The binder covers an exposed strand near the C-terminus of the bacterial hydrogenase maturation factor HypA, together with the helix beside it. The strand offers backbone hydrogen bonds, a nonpolar patch lies between strand and helix, and charged side chains line the rim.

Target sequence: MHEISLIESVVALVEDERRKQDFSRVRMIRLRLGALGHAEPEALRFCFDAVTRGTIAEGARLDIDIVLGEGWCSSCSRTVPLEERFAACPICGNAPVQMTAGDELRVAEMEVE

Starting design, a 65-residue minibinder: QNKYIFIFIDDGIQGIRLSDGREVIIKDPEFEYKLKNGLLSPEEIEEYKKKMREKFEERKKELLQ

Modelled complex:
Amino acid sequence: MHEISLIESVVALVEDERRKQDFSRVRMIRLRLGALGHAEPEALRFCFDAVTRGTIAEGARLDIDIVLGEGWCSSCSRTVPLEERFAACPICGNAPVQMTAGDELRVAEMEVE
Amino acid sequence: QNKYIFIFIDDGIQGIRLSDGREVIIKDPEFEYKLKNGLLSPEEIEEYKKKMREKFEERKKELLQ
């Protein structure tokens, strides 16, 4: 269910871009998958094959890049690594650290024709 | 047939590269350096992205007329 909804959002983005750019086929989509998110790469691949059937993205290569967690620590004025959603800053121990990467699925790029 | 690659930077398209070699890619070395080294607050990142998106849309119009 979660992965299906994520892939449906990807396909919606593709269709929105199709209306803007007037392309007819997607050859490749690269996703960035946050390591702190709850989606699994293998489930995403399965959902991608199912959801794209009959669309202009059918048969496209799906590349998935894992993005590690990061957050902004205002006390340190630095982006710091995060291993968990609610971890304190590993440098100064302050919380809250504002998560800035690693919790979302995003389309990084696509190749079209 | 034209073929092209969209390059997204987090929140949208930041570049187009066509198979014939034409491209619009907005690069900002200062932003890239600061981002890589964790020196930008979330607010600063959003301001850079906004500027880059505006430049990209302007240049894309010129390329795709």

Every structure described here, and every gain, loss or lack of change in binding, is computed rather than measured. Mutations are always in the binder, and each step is compared with the working design, the best so far.

## Step 1: I13H

Binder Ile13, on the second strand, rests against target Glu17. In the I13H variant, the predicted interaction with the target is weakened. No reliable pose emerges, so a preference for nonpolar bulk here is only an inference. The mutation is dropped.

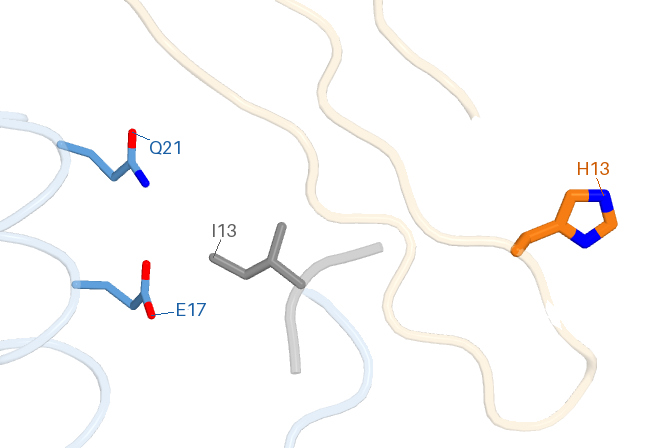
I13H overlaid on the earlier pose near target Glu17 and Gln21, with the old side chain gray, the new one orange and target residues blue. Here and below, any dashes link polar atoms that lie close in one sampled model; the text follows the consensus of the predictions, so the two can differ.

## Step 2: F6Q/D11H/I13N

Binder Phe6, on the first strand, contacts target Gln21, Phe23, Met110 and Val112. Loop residue Asp11 has no steady partner, and Ile13 meets target Glu17. Probably, F6Q/D11H/I13N leaves the binder holding the target less tightly, and it is set aside. The pose is uncertain; losing nonpolar surface is a plausible cause, but the mutations cannot be separated.

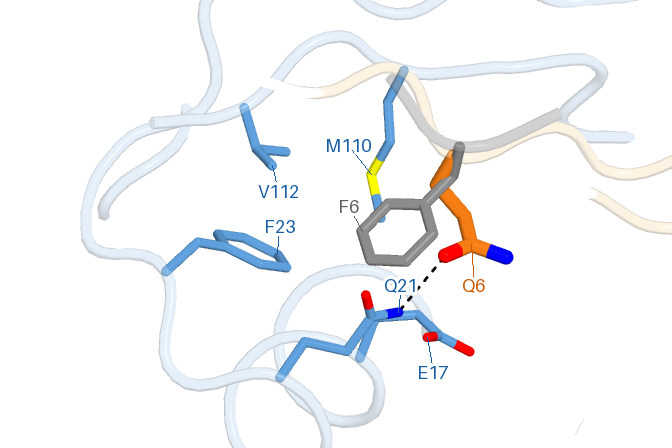
F6Q with target Glu17, Gln21, Phe23, Met110 and Val112.

## Step 3: I5V

Binder Ile5, on the first strand, grazes target Glu109 and Met110. The I5V variant shows essentially unchanged predicted binding. Its placement is uncertain, but one carbon fewer seems to matter little. The starting design stays.

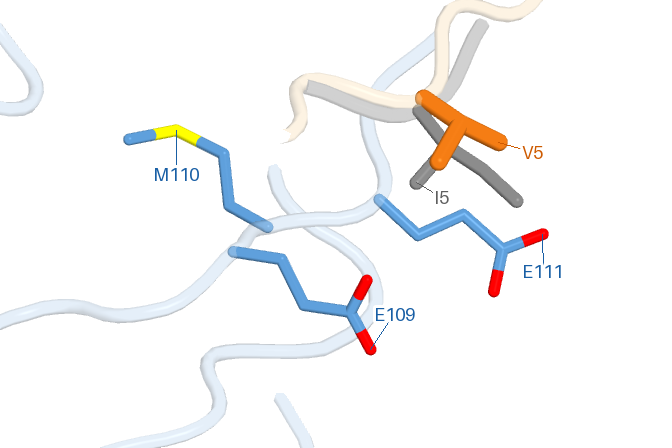
I5V beside target Glu109, Met110 and Glu111.

## Step 4: K3R/I5V/D11N

Binder Lys3, in the N-terminal loop, lies against target Glu113, while Ile5 and Asp11 offer little contact. I'd call K3R/I5V/D11N a big winner for predicted binding, and it becomes the working design.

The pose shifts. Arg3 forms a salt bridge with target Glu113 and leans on target Arg27 despite their like charges. Val5 meets target Glu109 and Glu111, while Asn11 contacts target Arg106 and hydrogen-bonds to the Val107 backbone. Binder Arg17 and Arg53 gain salt bridges to target Glu109 and Glu17 respectively, as contacts with target Trp72 and Thr79 are lost. Since I5V alone is neutral, the gain probably needs one or both of its companions.

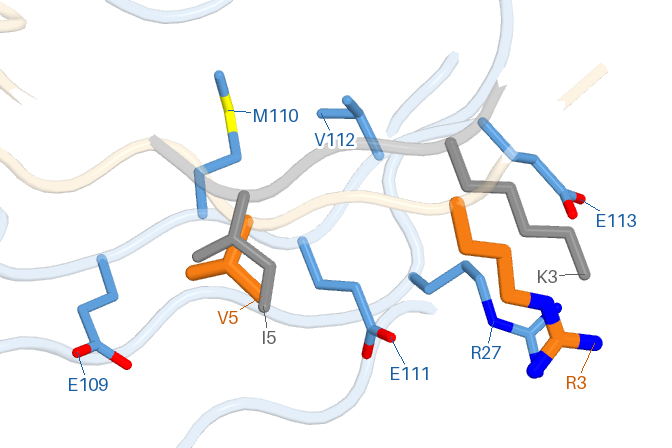
K3R and I5V with target Arg27 and Glu109 through Glu113.

## Step 5: I9F

Binder Ile9, on the first strand, has no lasting target contact. Taken on its own, I9F appears to disfavor binding in the model and is dropped. Phe9 finds no partner either, and binder Asn11 loses target Arg106 and Val107, suggesting that the ring disturbs the nearby loop.

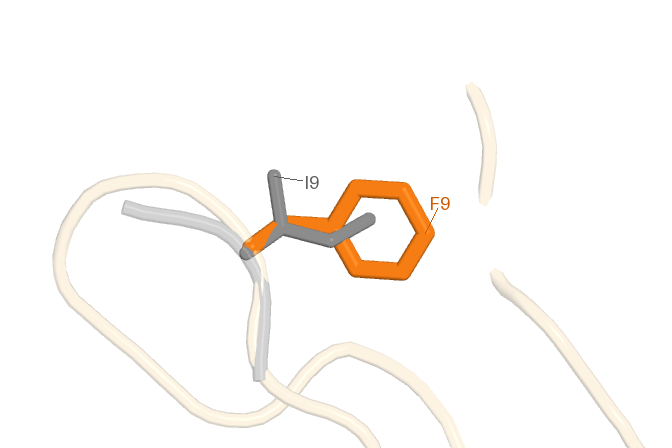
I9F, with no target residue close enough to draw.

## Step 6: Q14M

Binder Gln14, on the second strand, also lacks a steady target partner. For the Q14M variant, the computed strength of binding shrinks, so glutamine stays. Met14 gains no contact, and the interface does not explain the loss.

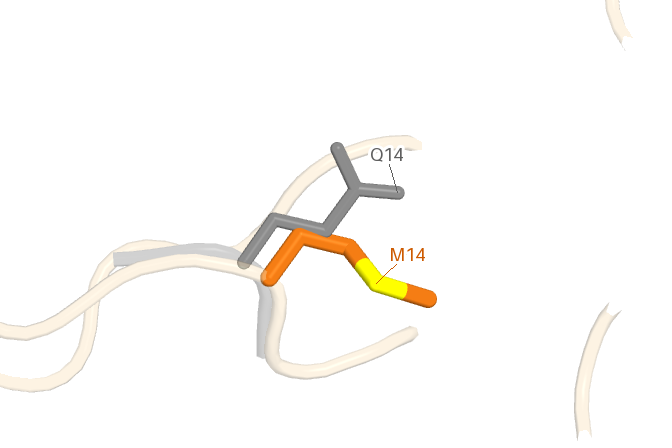
Q14M, with no target residue within drawing range.

## Step 7: F56I

Binder Phe56, on the second helix, brushes target Gln21. In the F56I variant, the modelled interaction is greatly weakened, and the mutation is discarded. No dependable pose remains. So large a cost for so faint a contact suggests that the ring supports the binder's own structure.

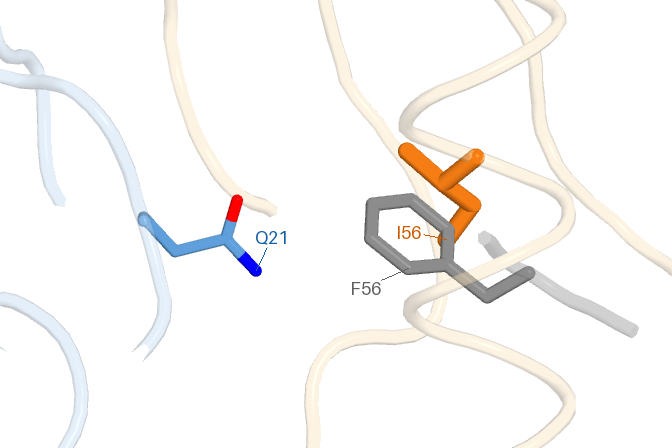
F56I near target Gln21.

## Step 8: N11F/K36E

Binder Asn11 engages target Arg106 and the Val107 backbone; Lys36, on the binder's first helix, just reaches target Glu70. N11F/K36E is predicted to leave the binder attached far less tightly and is rejected. Phe11 still meets Arg106, but its ring cannot supply the hydrogen bond. Glu36 makes no steady contact, perhaps repelled by Glu70, and binder Arg17 loses its salt bridge. Either mutation could be responsible.

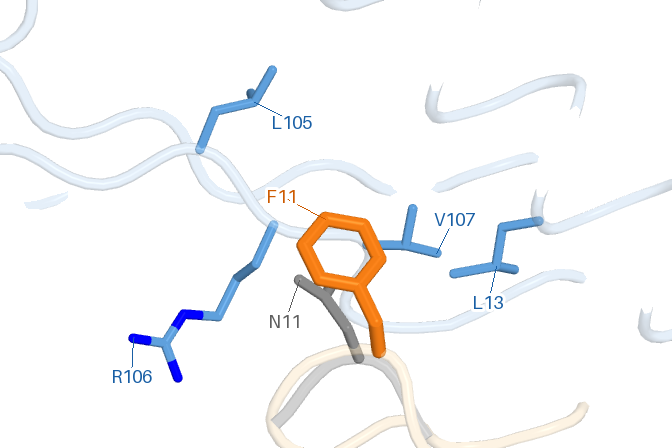
N11F with target Leu13, Leu105, Arg106 and Val107.

## Step 9: I13Q

Binder Ile13 still rests on target Glu17. The I13Q variant shows much poorer predicted binding, so isoleucine stays. Gln13 hydrogen-bonds to Glu17, but the salt bridges of binder Arg17 and Arg53 disappear. As with histidine, a polar group seems a poor substitute for nonpolar bulk, even when it finds a partner.

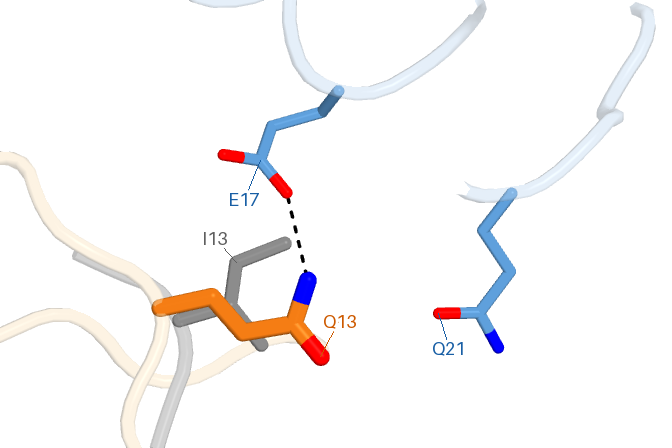
I13Q beside target Glu17 and Gln21.

## Step 10: Q1I/F6T

The binder's terminal Gln1 skims target Glu113, while Phe6 covers the nonpolar patch and pairs its backbone with target Met110. I'd call Q1I/F6T a heavy loser for predicted binding, and it is dropped. Ile1 has no steady contact, Thr6 scarcely reaches Met110, and the pose shifts at the expense of contacts by binder Arg3, Val5 and Asn11. The missing ring is a plausible cause, though it is not tested alone.

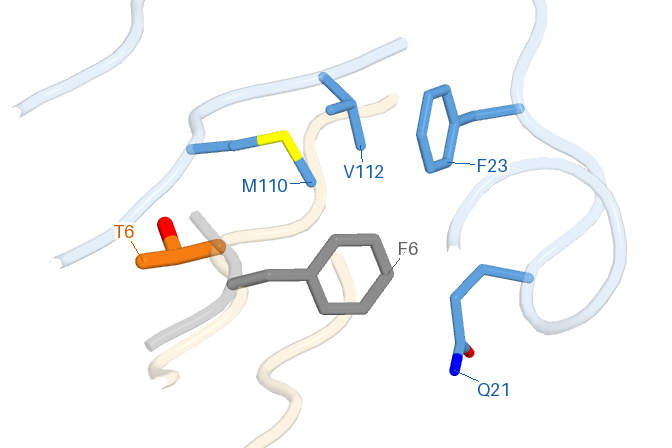
F6T with target Gln21, Phe23, Met110 and Val112.

## Step 11: G12I

Binder Gly12, on the second strand, makes no steady target contact. Taken on its own, G12I appears to favor binding strongly in the model, and it joins the working design. Ile12 has no target partner either, yet binder Phe6, Asn11 and Arg53 gain contacts with target Glu17, Leu13 and Lys20 respectively. Replacing flexible glycine with a beta-branched residue may steady the strand and position the surrounding side chains.

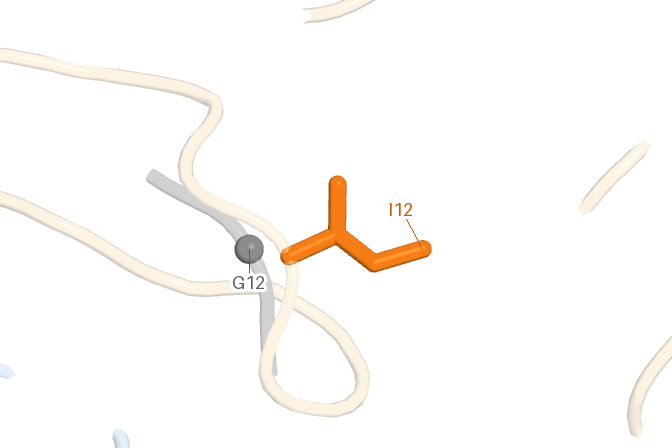
G12I, with no target residue near enough to show.

## Step 12: N2A/V5F/I7N

Binder Val5 lies on target Glu109 and Glu111; loop residue Asn2 and first-strand Ile7 only graze the target strand. For the N2A/V5F/I7N variant, the expected strength of binding shrinks, and it is set aside. Ala2 and Asn7 remain marginal, Phe5 adds target Met28, and binder Arg3 switches its salt bridge from target Glu113 to Glu111. These contacts single out no cause.

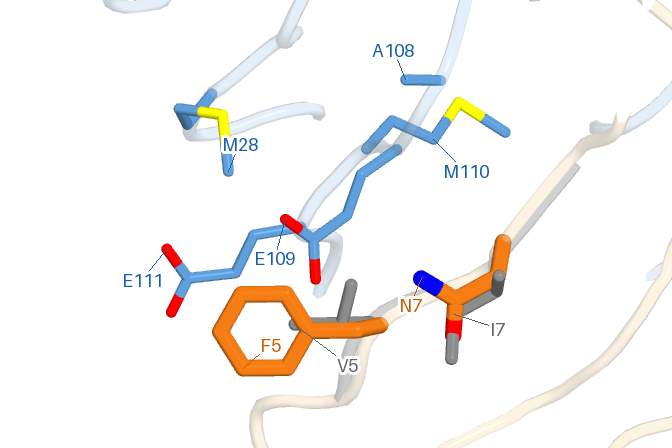
V5F and I7N with target Met28 and Ala108 through Glu111.

## Step 13: F8W/I13R/K36N

Binder Phe8, on the first strand, sits among target Leu13, Val107, Ala108 and Met110. Ile13 touches target Glu17, and Lys36 now forms a salt bridge with target Glu70. In the F8W/I13R/K36N variant, the predicted interaction is sharply weakened, and none of the mutations is kept. Trp8 retains its neighbors, but Arg13 and Asn36 disengage, and binder Asn11 and Arg17 lose polar bonds. The cost may be shared.

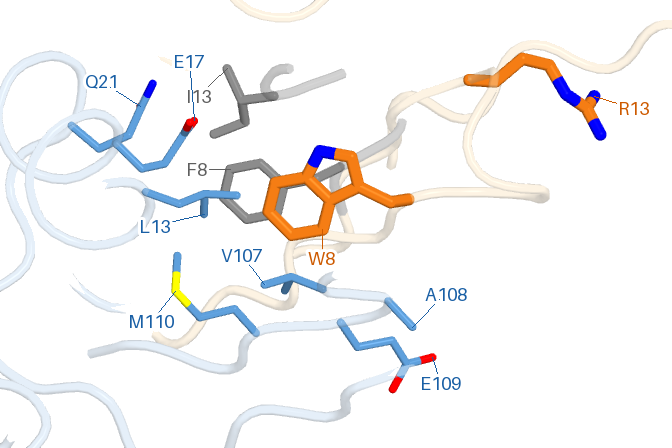
F8W and I13R with target Leu13, Glu17, Gln21 and Val107 through Met110.

## Step 14: R17K/R53K/K60M

Binder Arg17, on the second strand, pairs with target Glu109. From the second helix, Arg53 pairs with target Glu17 and Lys60 hydrogen-bonds to target Gln21. R17K/R53K/K60M is expected to leave the binder holding far less tightly and is discarded. The pose is unreliable. Lysine keeps arginine's charge without its forked hydrogen-bonding group, and methionine lacks lysine's donor; either loss could matter.

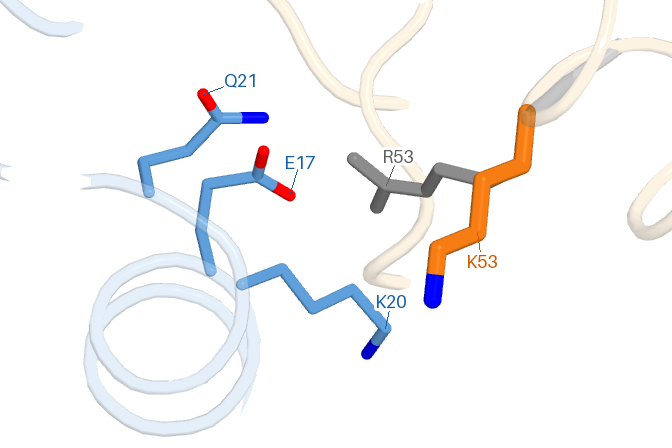
R53K overlaid on the earlier pose near target Glu17, Lys20 and Gln21.

## Step 15: D10N/F56Y

Binder loop residue Asp10 forms a salt bridge with target Arg106, and Phe56 brushes target Gln21. The D10N/F56Y variant shows better predicted binding and becomes the working design. Asn10 holds Arg106 through a hydrogen bond. Tyr56 rests on Gln21 and hydrogen-bonds to it, while binder Glu57 gives up its own bond to Gln21 and its like-charge approach to target Glu17. Binder Ile13 also leaves Glu17. Adding a hydroxyl while keeping the ring may help, but neither mutation is isolated.

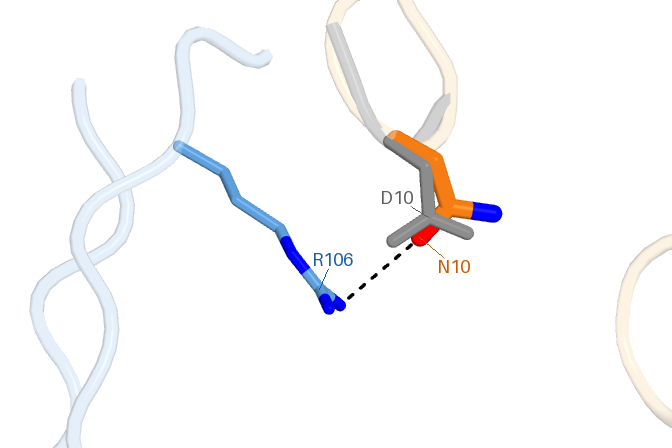
D10N beside target Arg106.

## Step 16: R3L

Binder Arg3 leans on target Arg27 and pairs with target Glu113. I'd call R3L a loser for predicted binding, so arginine stays. Leu3 touches target Arg27 and Glu111, but the lost salt bridge apparently outweighs any relief from charge repulsion.

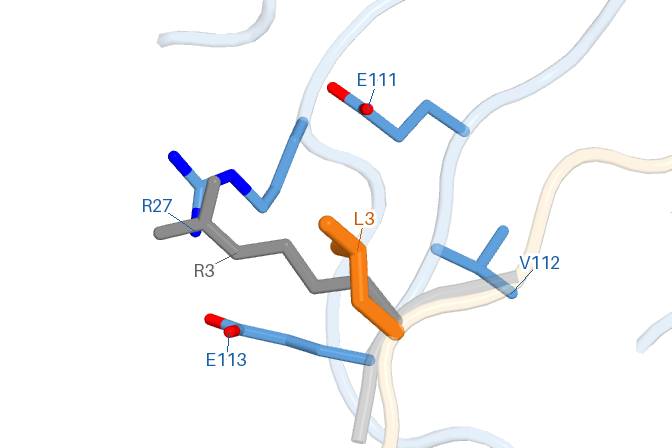
R3L with target Arg27, Glu111, Val112 and Glu113.

## Step 17: K36Y

Binder Lys36 pairs with target Glu70. Taken on its own, K36Y appears to disfavor modelled binding and is dropped. Tyr36 only skims target Glu70 and Thr100, suggesting that positive charge is what counts here.

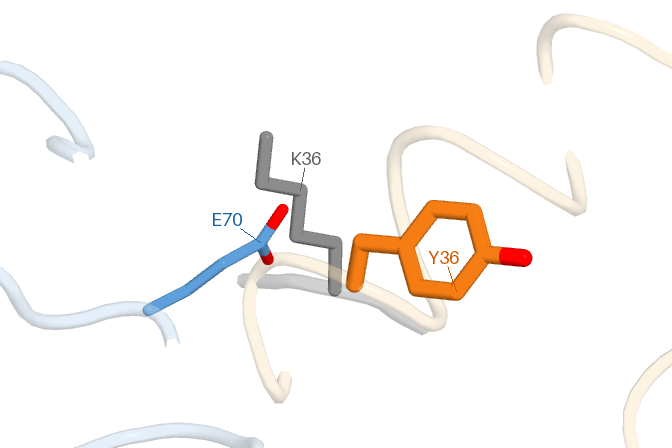
K36Y near target Glu70, with the old binder overlaid on the new pose.

## Step 18: F8I/K36V

Binder Phe8 occupies the nonpolar patch, and Lys36 holds target Glu70. For the F8I/K36V variant, the computed strength of binding shrinks greatly, and it is rejected. Ile8 keeps the patch contacts, but Val36 disengages and binder Asn11 loses target Leu13, Arg106 and Val107. Both the lost charge and the altered shape at position 8 may contribute.

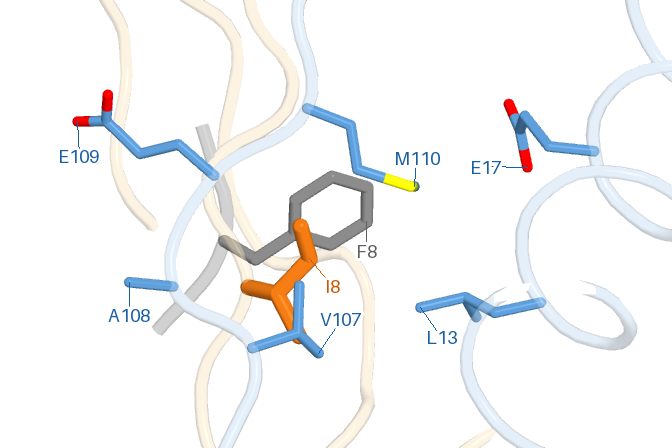
F8I with target Leu13, Glu17 and Val107 through Met110.

## What HypA asks of a binder

The best design overall comes from step 15. It carries K3R/I5V/D10N/D11N/G12I/F56Y and is predicted to bind far better than the start, with a confidently modelled interface.

Final sequence: QNRYVFIFINNIIQGIRLSDGREVIIKDPEFEYKLKNGLLSPEEIEEYKKKMREKYEERKKELLQ

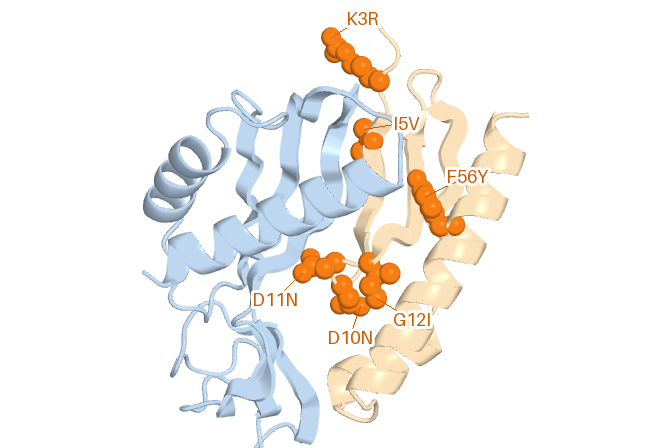
The final complex, with the target pale blue, the binder pale orange and side chains that differ from the start as orange spheres.

The predictions favor strand pairing, with binder Tyr4, Phe6 and Phe8 bonded backbone to backbone with target Val112, Met110 and Ala108. The phenylalanines cover the nonpolar patch, a compact valine suffices at position 5, and the amides of Asn10 and Asn11 engage target Arg106 and Val107.

Around this core, they favor positive side chains facing the target's glutamates: Arg3 with Glu113, Arg17 with Glu109, Lys36 with Glu70 and Arg53 with Glu17. Binder Tyr56 and Lys60 supply hydrogen bonds to target Gln21. Isoleucine is favored at binder positions 12 and 13, perhaps as structural support.

In the binder, the predictions discourage polar residues at 13, removing the ring at 56 or the charge at 3 or 36, and placing phenylalanine at 9 or methionine at 14. Every variant that replaces Phe6 or Phe8 also fares worse, though always alongside other mutations.